# Review of minibinder designs against a polymerase nucleotidyl transferase domain-containing protein

The target was a polymerase nucleotidyl transferase domain-containing protein.

Target sequence: MDKKYILDKLSQIDKNKYGIFEIGLFGSYAKDSADDDSDIDILVKLEFRKGMYQNFCELHKELEKSFNRKVDLIEKGTFDYKIKNNNVKEYKEKIKEEILGSVIYV

Starting binder sequence: MTLKELLEKLKKAKDAVKNNSDDVEELAEEILEAIKEKNKTESKTLIERMRVFAYFLDVFVEAKSEGIKLSDEEIEIIIENLEDLLEVGEKMIN

Predicted starting complex, target first:
């Protein structure tokens, strides 16, 4: 399991089937620091439509099946909540910076 | 709070969206805080699904705070996705 294999598999996903606007690899595999126990970290932006949640779940299942590995799937809309909660805001900014600093889109 | 208590709060939030209640923002804040707490003990899969739920609440709250009227279709999209998540959540707990 390496970065190029993951990116190739991501590029083969039917984006129209899941309503995918953006999909990318981040985290340890994107930074070339993964080991055999590392989860595969995937960032996705999905179309706002009926069935979006079902698409999120089905995409997650497809990714785990394709890689035979645990996948952490994050939807990009969850970074930009307008609801103001200072404890949540600081946490989101740190995670957003880490993800966007490493993400490789396909 | 327990996962059952969180699920009931999610149901209340979905109902508040349906009723165009002023409570939606407060409920969403409580849900986001609960997600942060549960992130310490629950699977990443569950947490990210809950964050998608909160995203749909945020779309509603943002529109209301900016004085933007969501179309009937946009409201239906929000409610349908909240109902789908609740259906899955009930099966996971039962």
């Amino acid at each position: 399991m390496d970065k190029k294999y993951i990116l190739d598999k991501l590029s083969q996903i039917d984006k129209n089937k899941y309503g995918i606007f953006e999909i990318g690899l981040f985290g340890s595999y994107a930074k070339d620091s993964a080991d055999d126990d590392s989860d595969i970290d995937i960032l996705v932006k999905l179309e706002f439509r009926k069935g979006m949640y079902q698409n999120f779940c089905e995409l997650h299942k497809e990714l785990e099946k394709s890689f035979n590995r645990k996948v952490d799937l994050i939807e990009k809309g969850t970074f930009d909540y307008k609801i103001k909660n200072n404890n949540v805001k600081e946490y989101k900014e740190k995670i957003k910076e880490e993800i966007l600093g490493s993400v490789i889109y396909v | 709070m327990t996962l059952k208590e969180l699920l009931e709060k999610l149901k209340k939030a979905k109902d508040a969206v349906k009723n165009n209640s002023d409570d939606v923002e407060e409920l969403a804040e409580e849900i986001l805080e609960a997600i942060k707490e549960k992130n310490k003990t629950e699977s990443k899969t569950l947490i990210e699904r809950m964050r998608v739920f909160a995203y749909f609440l945020d779309v509603f709250v943002e529109a209301k705070s900016e004085g933007i009227k969501l179309s009937d279709e946009e409201i239906e999209i929000i409610i349908e996705n909240l109902e789908d998540l609740l259906e899955v959540g009930e099966k996971m707990i039962n």

All structures and outcomes described here were predicted by a model, and none was measured in an experiment.

## 1. N39S

The starting binder served as the first template. Its Asn39, on helix 2, hydrogen-bonded to target Tyr91 and was mutated to serine. The change was expected to help, and this design became the template. Ser39 made no consistent contact with the target in this model, so the contacts did not explain the gain.

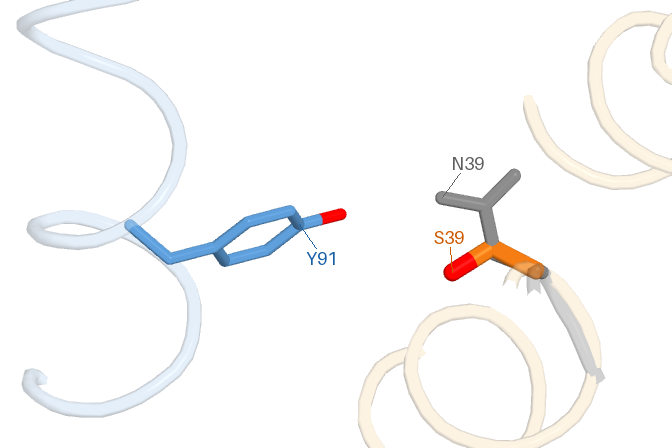
N39S beside target Tyr91, with the old side chain in gray, the new one in orange and the target in blue. Only one of the repeated predictions is pictured each time, with dashes for its possible hydrogen bonds; a bond that most other predictions lack is treated as absent in the text.

## 2. I78E

Binder Ile78, on helix 4, rested against target Phe48 and was replaced with glutamate. This was expected to hurt badly, and the template was kept. The model could no longer place the binder reliably. A plausible cause was the cost of burying a carboxylate where a hydrocarbon side chain had covered an aromatic ring.

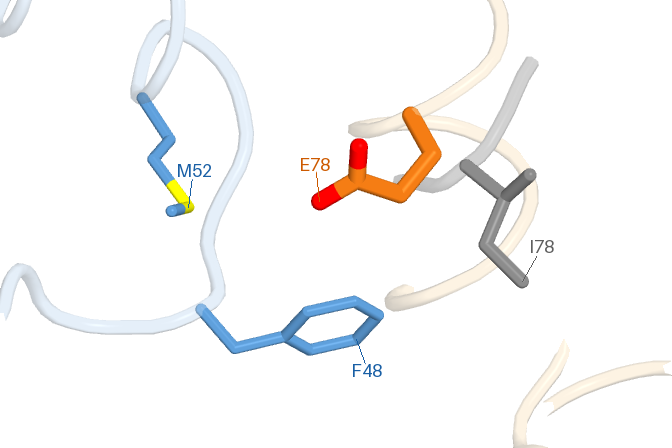
I78E laid onto the template's pose, with target Phe48 and Met52.

## 3. N81T

Threonine replaced binder Asn81, a helix 4 residue that hydrogen-bonded to the backbone of target Arg49, Met52 and Tyr53 and lay against the latter two. The mutation was expected to hurt severely and was dropped. No dependable binding pose emerged. Threonine, shorter and lacking the amide, probably could not reproduce those backbone bonds.

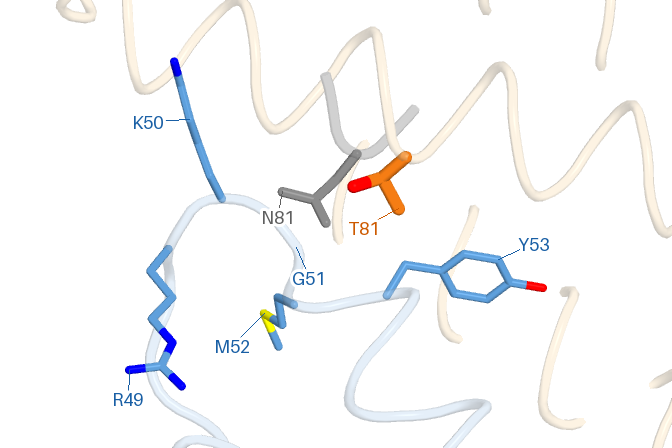
N81T with the target segment from Arg49 to Tyr53.

## 4. V52W

On helix 3, binder Val52 touched target Tyr53 and Phe56. Tryptophan in its place was expected to make little difference, so valine stayed.

The indole kept those partners and also reached target Leu46, Met52, Glu75 and Thr78. Among other shifts, binder Lys44, Thr45 and Glu48 lost their respective contacts with target Asp72, His60 and Ile74. Gains around the large ring may have been offset by these losses earlier in the helix.

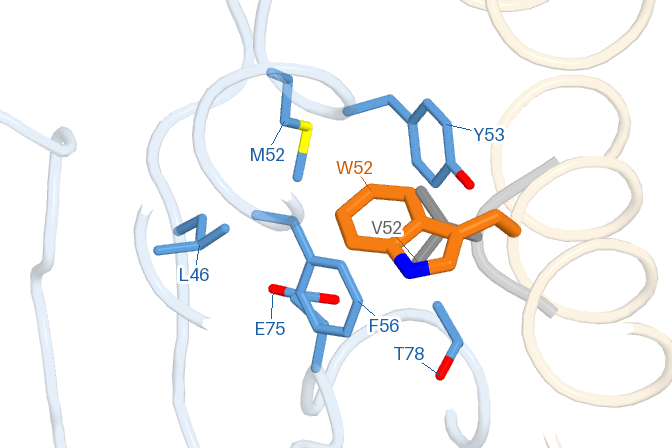
V52W among target Leu46, Met52, Tyr53, Phe56, Glu75 and Thr78.

## 5. I77M

Binder Ile77, which lay on target Phe48 and Arg49 from helix 4, became methionine. The substitution was expected to hurt and was not carried forward. Met77 retained both contacts and extended to target Lys50, while binder Tyr55 gained a hydrogen bond to target Lys45. However, the salt bridge from binder Glu76 to target Lys50 disappeared, which may have outweighed the additions.

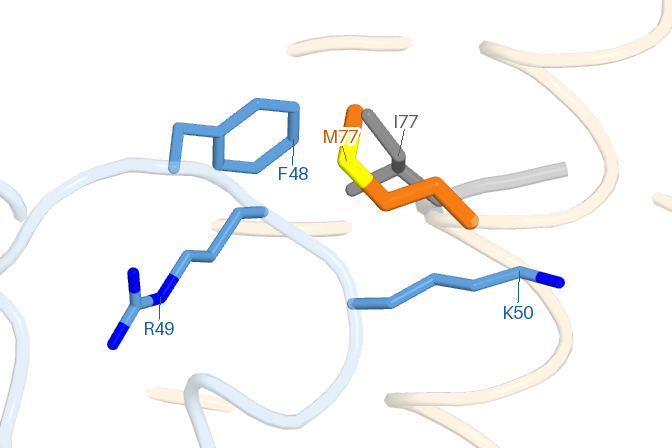
I77M next to target Phe48, Arg49 and Lys50.

## 6. L85G

Binder Leu85, on helix 4, leaned on target Tyr53, and mutation to glycine removed its side chain. This was expected to help greatly, and the design became the new template.

Gly85 only grazed the tyrosine. Binder Arg49 exchanged its packing against that ring for a hydrogen bond from its own backbone, binder Asp84 gained contact with the ring, and binder Glu48 met target Phe56. The leucine had probably crowded Tyr53, keeping it from settling between helices 3 and 4.

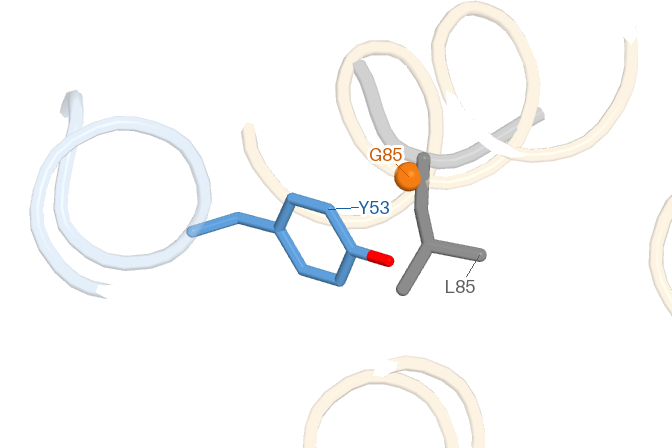
L85G facing target Tyr53.

## 7. E48N

Asparagine was substituted for binder Glu48, which contacted target Phe56 and Ile74 from helix 3. It was expected neither to help nor to hurt, and the template stood.

Asn48 stayed on Phe56 and hydrogen-bonded to target Asp72 and the backbone of target Leu73. Binder Lys44 gained a salt bridge to target Asp39, but binder Arg51 lost its hydrogen bonds to target Thr78. The polar gains and losses apparently balanced.

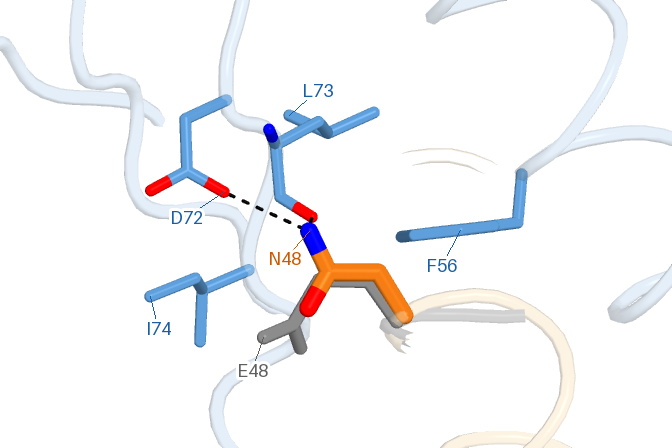
E48N with target Phe56, Asp72, Leu73 and Ile74.

## 8. I77Y

Binder Ile77, still against target Phe48 and Arg49, was changed to tyrosine. No real effect was expected, and isoleucine was retained. Like methionine, Tyr77 added a contact with target Lys50, but here the salt bridge from binder Glu76 survived. That difference might explain why only tyrosine was tolerated.

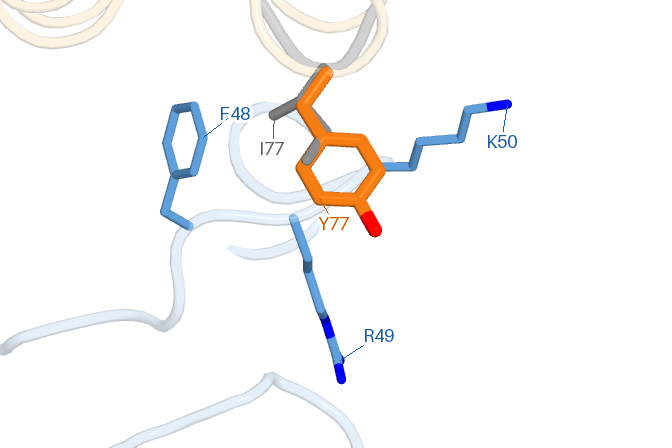
I77Y alongside target Phe48, Arg49 and Lys50.

## 9. N81D

This design put aspartate in place of binder Asn81, the hydrogen-bonding partner of the target backbone at Arg49, Met52 and Tyr53. Expected to hurt a great deal, the mutation was set aside.

Asp81 touched only target Tyr53, and the backbone bonds were gone. Aspartate has nearly the shape of asparagine, but its side chain is charged and cannot donate a hydrogen bond. Together with N81T, this suggested that the site needed a neutral amide able both to donate and to accept.

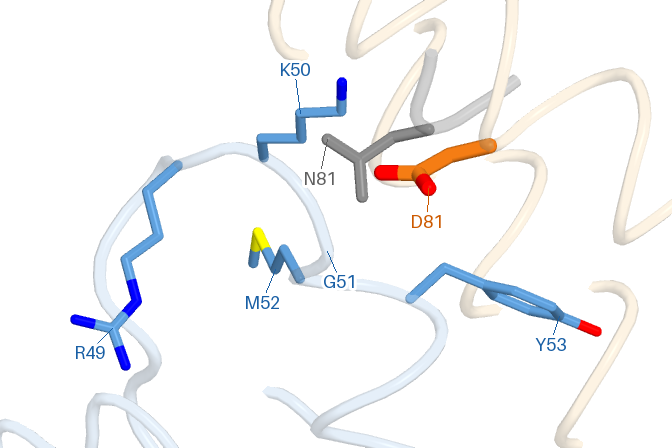
N81D with target Arg49, Lys50, Gly51, Met52 and Tyr53.

## 10. G85V

Binder Gly85, in marginal contact with target Tyr53, was mutated to valine. The added bulk was expected to hurt substantially, so glycine remained.

Val85 pressed on the tyrosine. Binder Arg49 lost its backbone hydrogen bond to that residue and returned to packing against it, and both Glu48 and Arg49 of the binder left target Phe56. Much of the L85G rearrangement was thus reversed, supporting the idea that Tyr53 needed room.

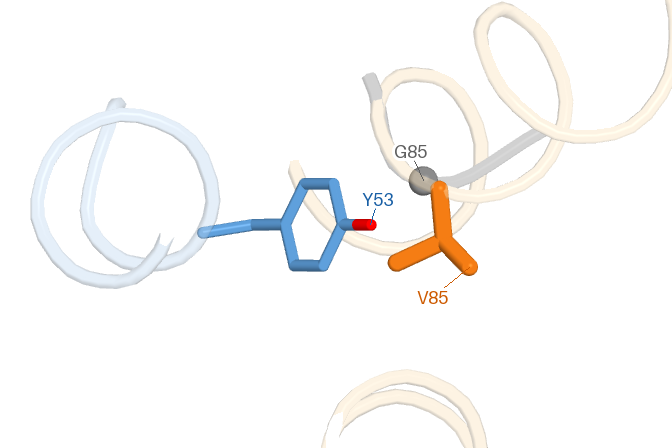
G85V facing target Tyr53.

## 11. R51N

Binder Arg51, on helix 3, hydrogen-bonded to target Thr78 and, through its own backbone, to target Tyr81. It also sat near the positive charge of target Lys92. Replacing it with asparagine was expected to help, and this design took over as the template.

Asn51 gave up the hydrogen bonds to Thr78 but still touched it, and added a side-chain bond to Tyr81 alongside the backbone one. On helix 2, binder Glu29 gained a hydrogen bond to target Asn85, and binder Glu33 reached target Val88. Relief of charge repulsion and the new bonds may both have contributed.

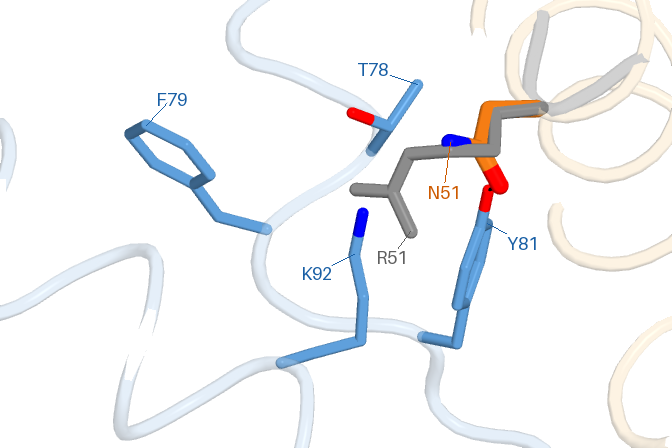
R51N among target Thr78, Phe79, Tyr81 and Lys92.

## 12. E29Y

Tyrosine replaced binder Glu29, which touched target Ile83 and hydrogen-bonded to target Asn85. The expected effect was neutral, leaving the template unchanged. Tyr29 lay along target Lys84 and Asn85 and bonded to the latter through its backbone, while binder Glu33 lost contact with target Asn85 and Val88. This looked like an even trade.

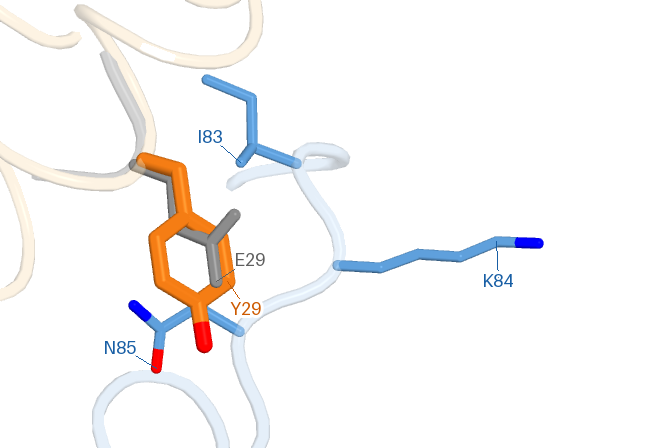
E29Y beside target Ile83, Lys84 and Asn85.

## 13. A28G

Binder Ala28, on helix 2, touched target Ile83 and was trimmed to glycine. Little change was expected, and alanine was kept. Gly28 hardly reached Ile83, and binder Glu29 and Glu33 also shed some packing. These contacts seemed dispensable, perhaps because binder Leu32, Asp58 and Val61 still surrounded that isoleucine.

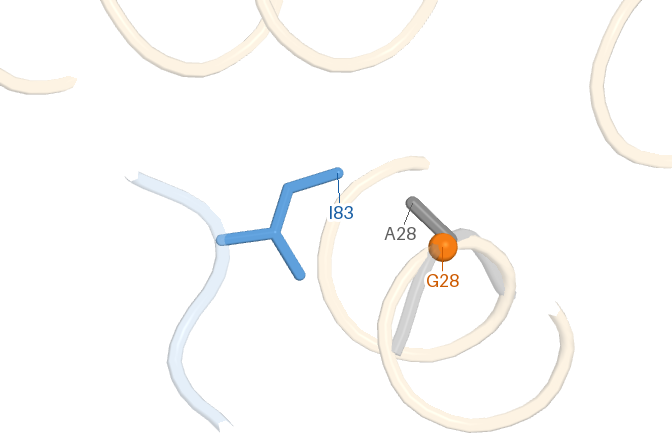
A28G next to target Ile83.

## 14. F56E

The binder's Phe56, on helix 3, sat against target Phe48 and Met52. Glutamate at this position was expected to hurt heavily and was not adopted. Glu56 reached only Phe48, and on helix 2, binder Ala28 and Glu29 lost contact with target Ile83 and Asn85, respectively. As with I78E, the likely problem was a charge placed against a hydrophobic patch.

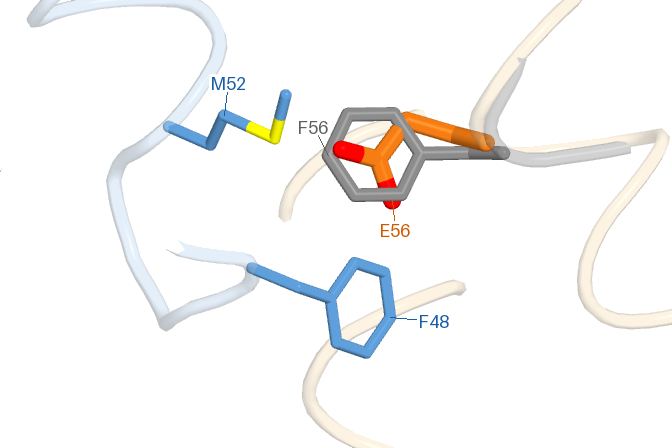
F56E with target Phe48 and Met52.

## 15. K36I

Binder Lys36 stretched from helix 2 across target Asn87, Val88 and Tyr91, and was mutated to isoleucine. This was expected to leave binding about the same, so lysine stayed. Ile36 kept the Val88 and Tyr91 contacts but not the one with Asn87, suggesting that nonpolar packing mattered more here than the charge.

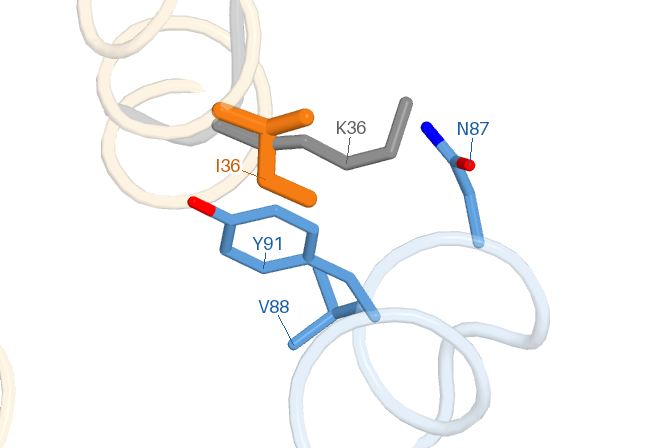
K36I near target Asn87, Val88 and Tyr91.

## 16. E74Q

Glutamine took the place of binder Glu74, a helix 4 residue in contact with target Phe48. Neither help nor harm was expected, and the template was retained. Gln74 only brushed the ring, so that contact and the negative charge probably contributed little.

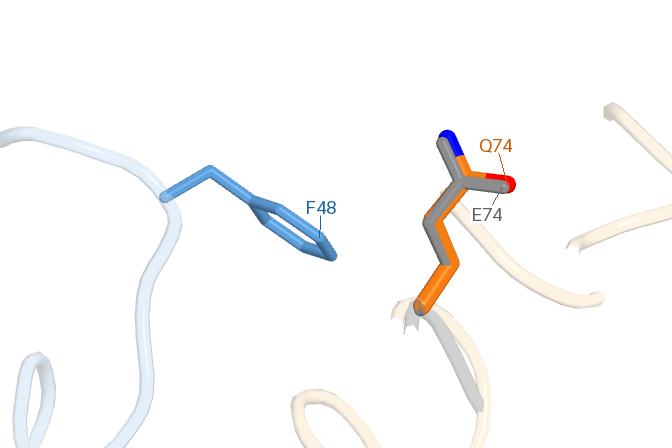
E74Q beside target Phe48.

## The final design and what the predictions favored

The best design carried N39S/R51N/L85G. Together these mutations were expected to help greatly relative to the start, and the interface was modelled with confidence. In this complex, binder Ser39 did hydrogen-bond to target Tyr91.

Final binder sequence: MTLKELLEKLKKAKDAVKNNSDDVEELAEEILEAIKEKSKTESKTLIERMNVFAYFLDVFVEAKSEGIKLSDEEIEIIIENLEDGLEVGEKMIN

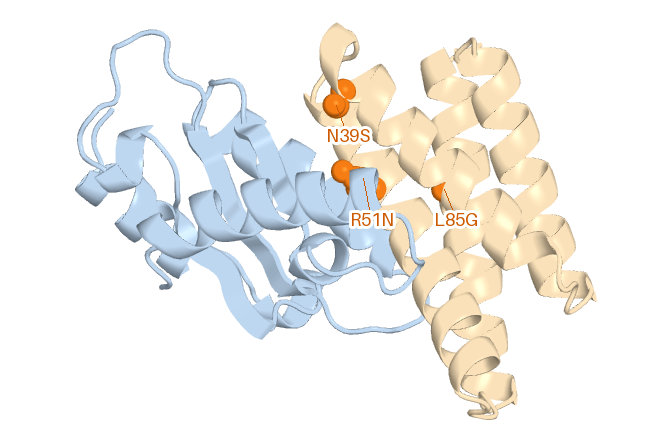
The whole final complex, with the target in pale blue, the binder in pale orange and the side chains that differ from the start as orange spheres.

The predictions were most sensitive around the target stretch from Phe48 to Tyr53. They favored hydrophobic side chains at binder positions 56 and 78 to cover target Phe48, asparagine at 81 to pair with the target backbone, and glycine at 85, apparently to leave space for target Tyr53. Near target Tyr81 and Lys92, they preferred neutral asparagine to arginine at binder position 51. Serine was preferred to asparagine at 39, for unclear reasons. Binder Asp58 bonded to the backbone of target Lys82 and Ile83, but its importance was never tested.

Binder positions 28, 29, 36, 48, 52 and 74 each tolerated the one substitution tried, and extra contacts alone did not ensure a predicted gain. Position 77 accepted isoleucine or tyrosine, whereas methionine was disfavored. The changes the predictions most strongly argued against were glutamate at 56 or 78, threonine or aspartate at 81, and an aliphatic side chain such as valine or leucine at 85.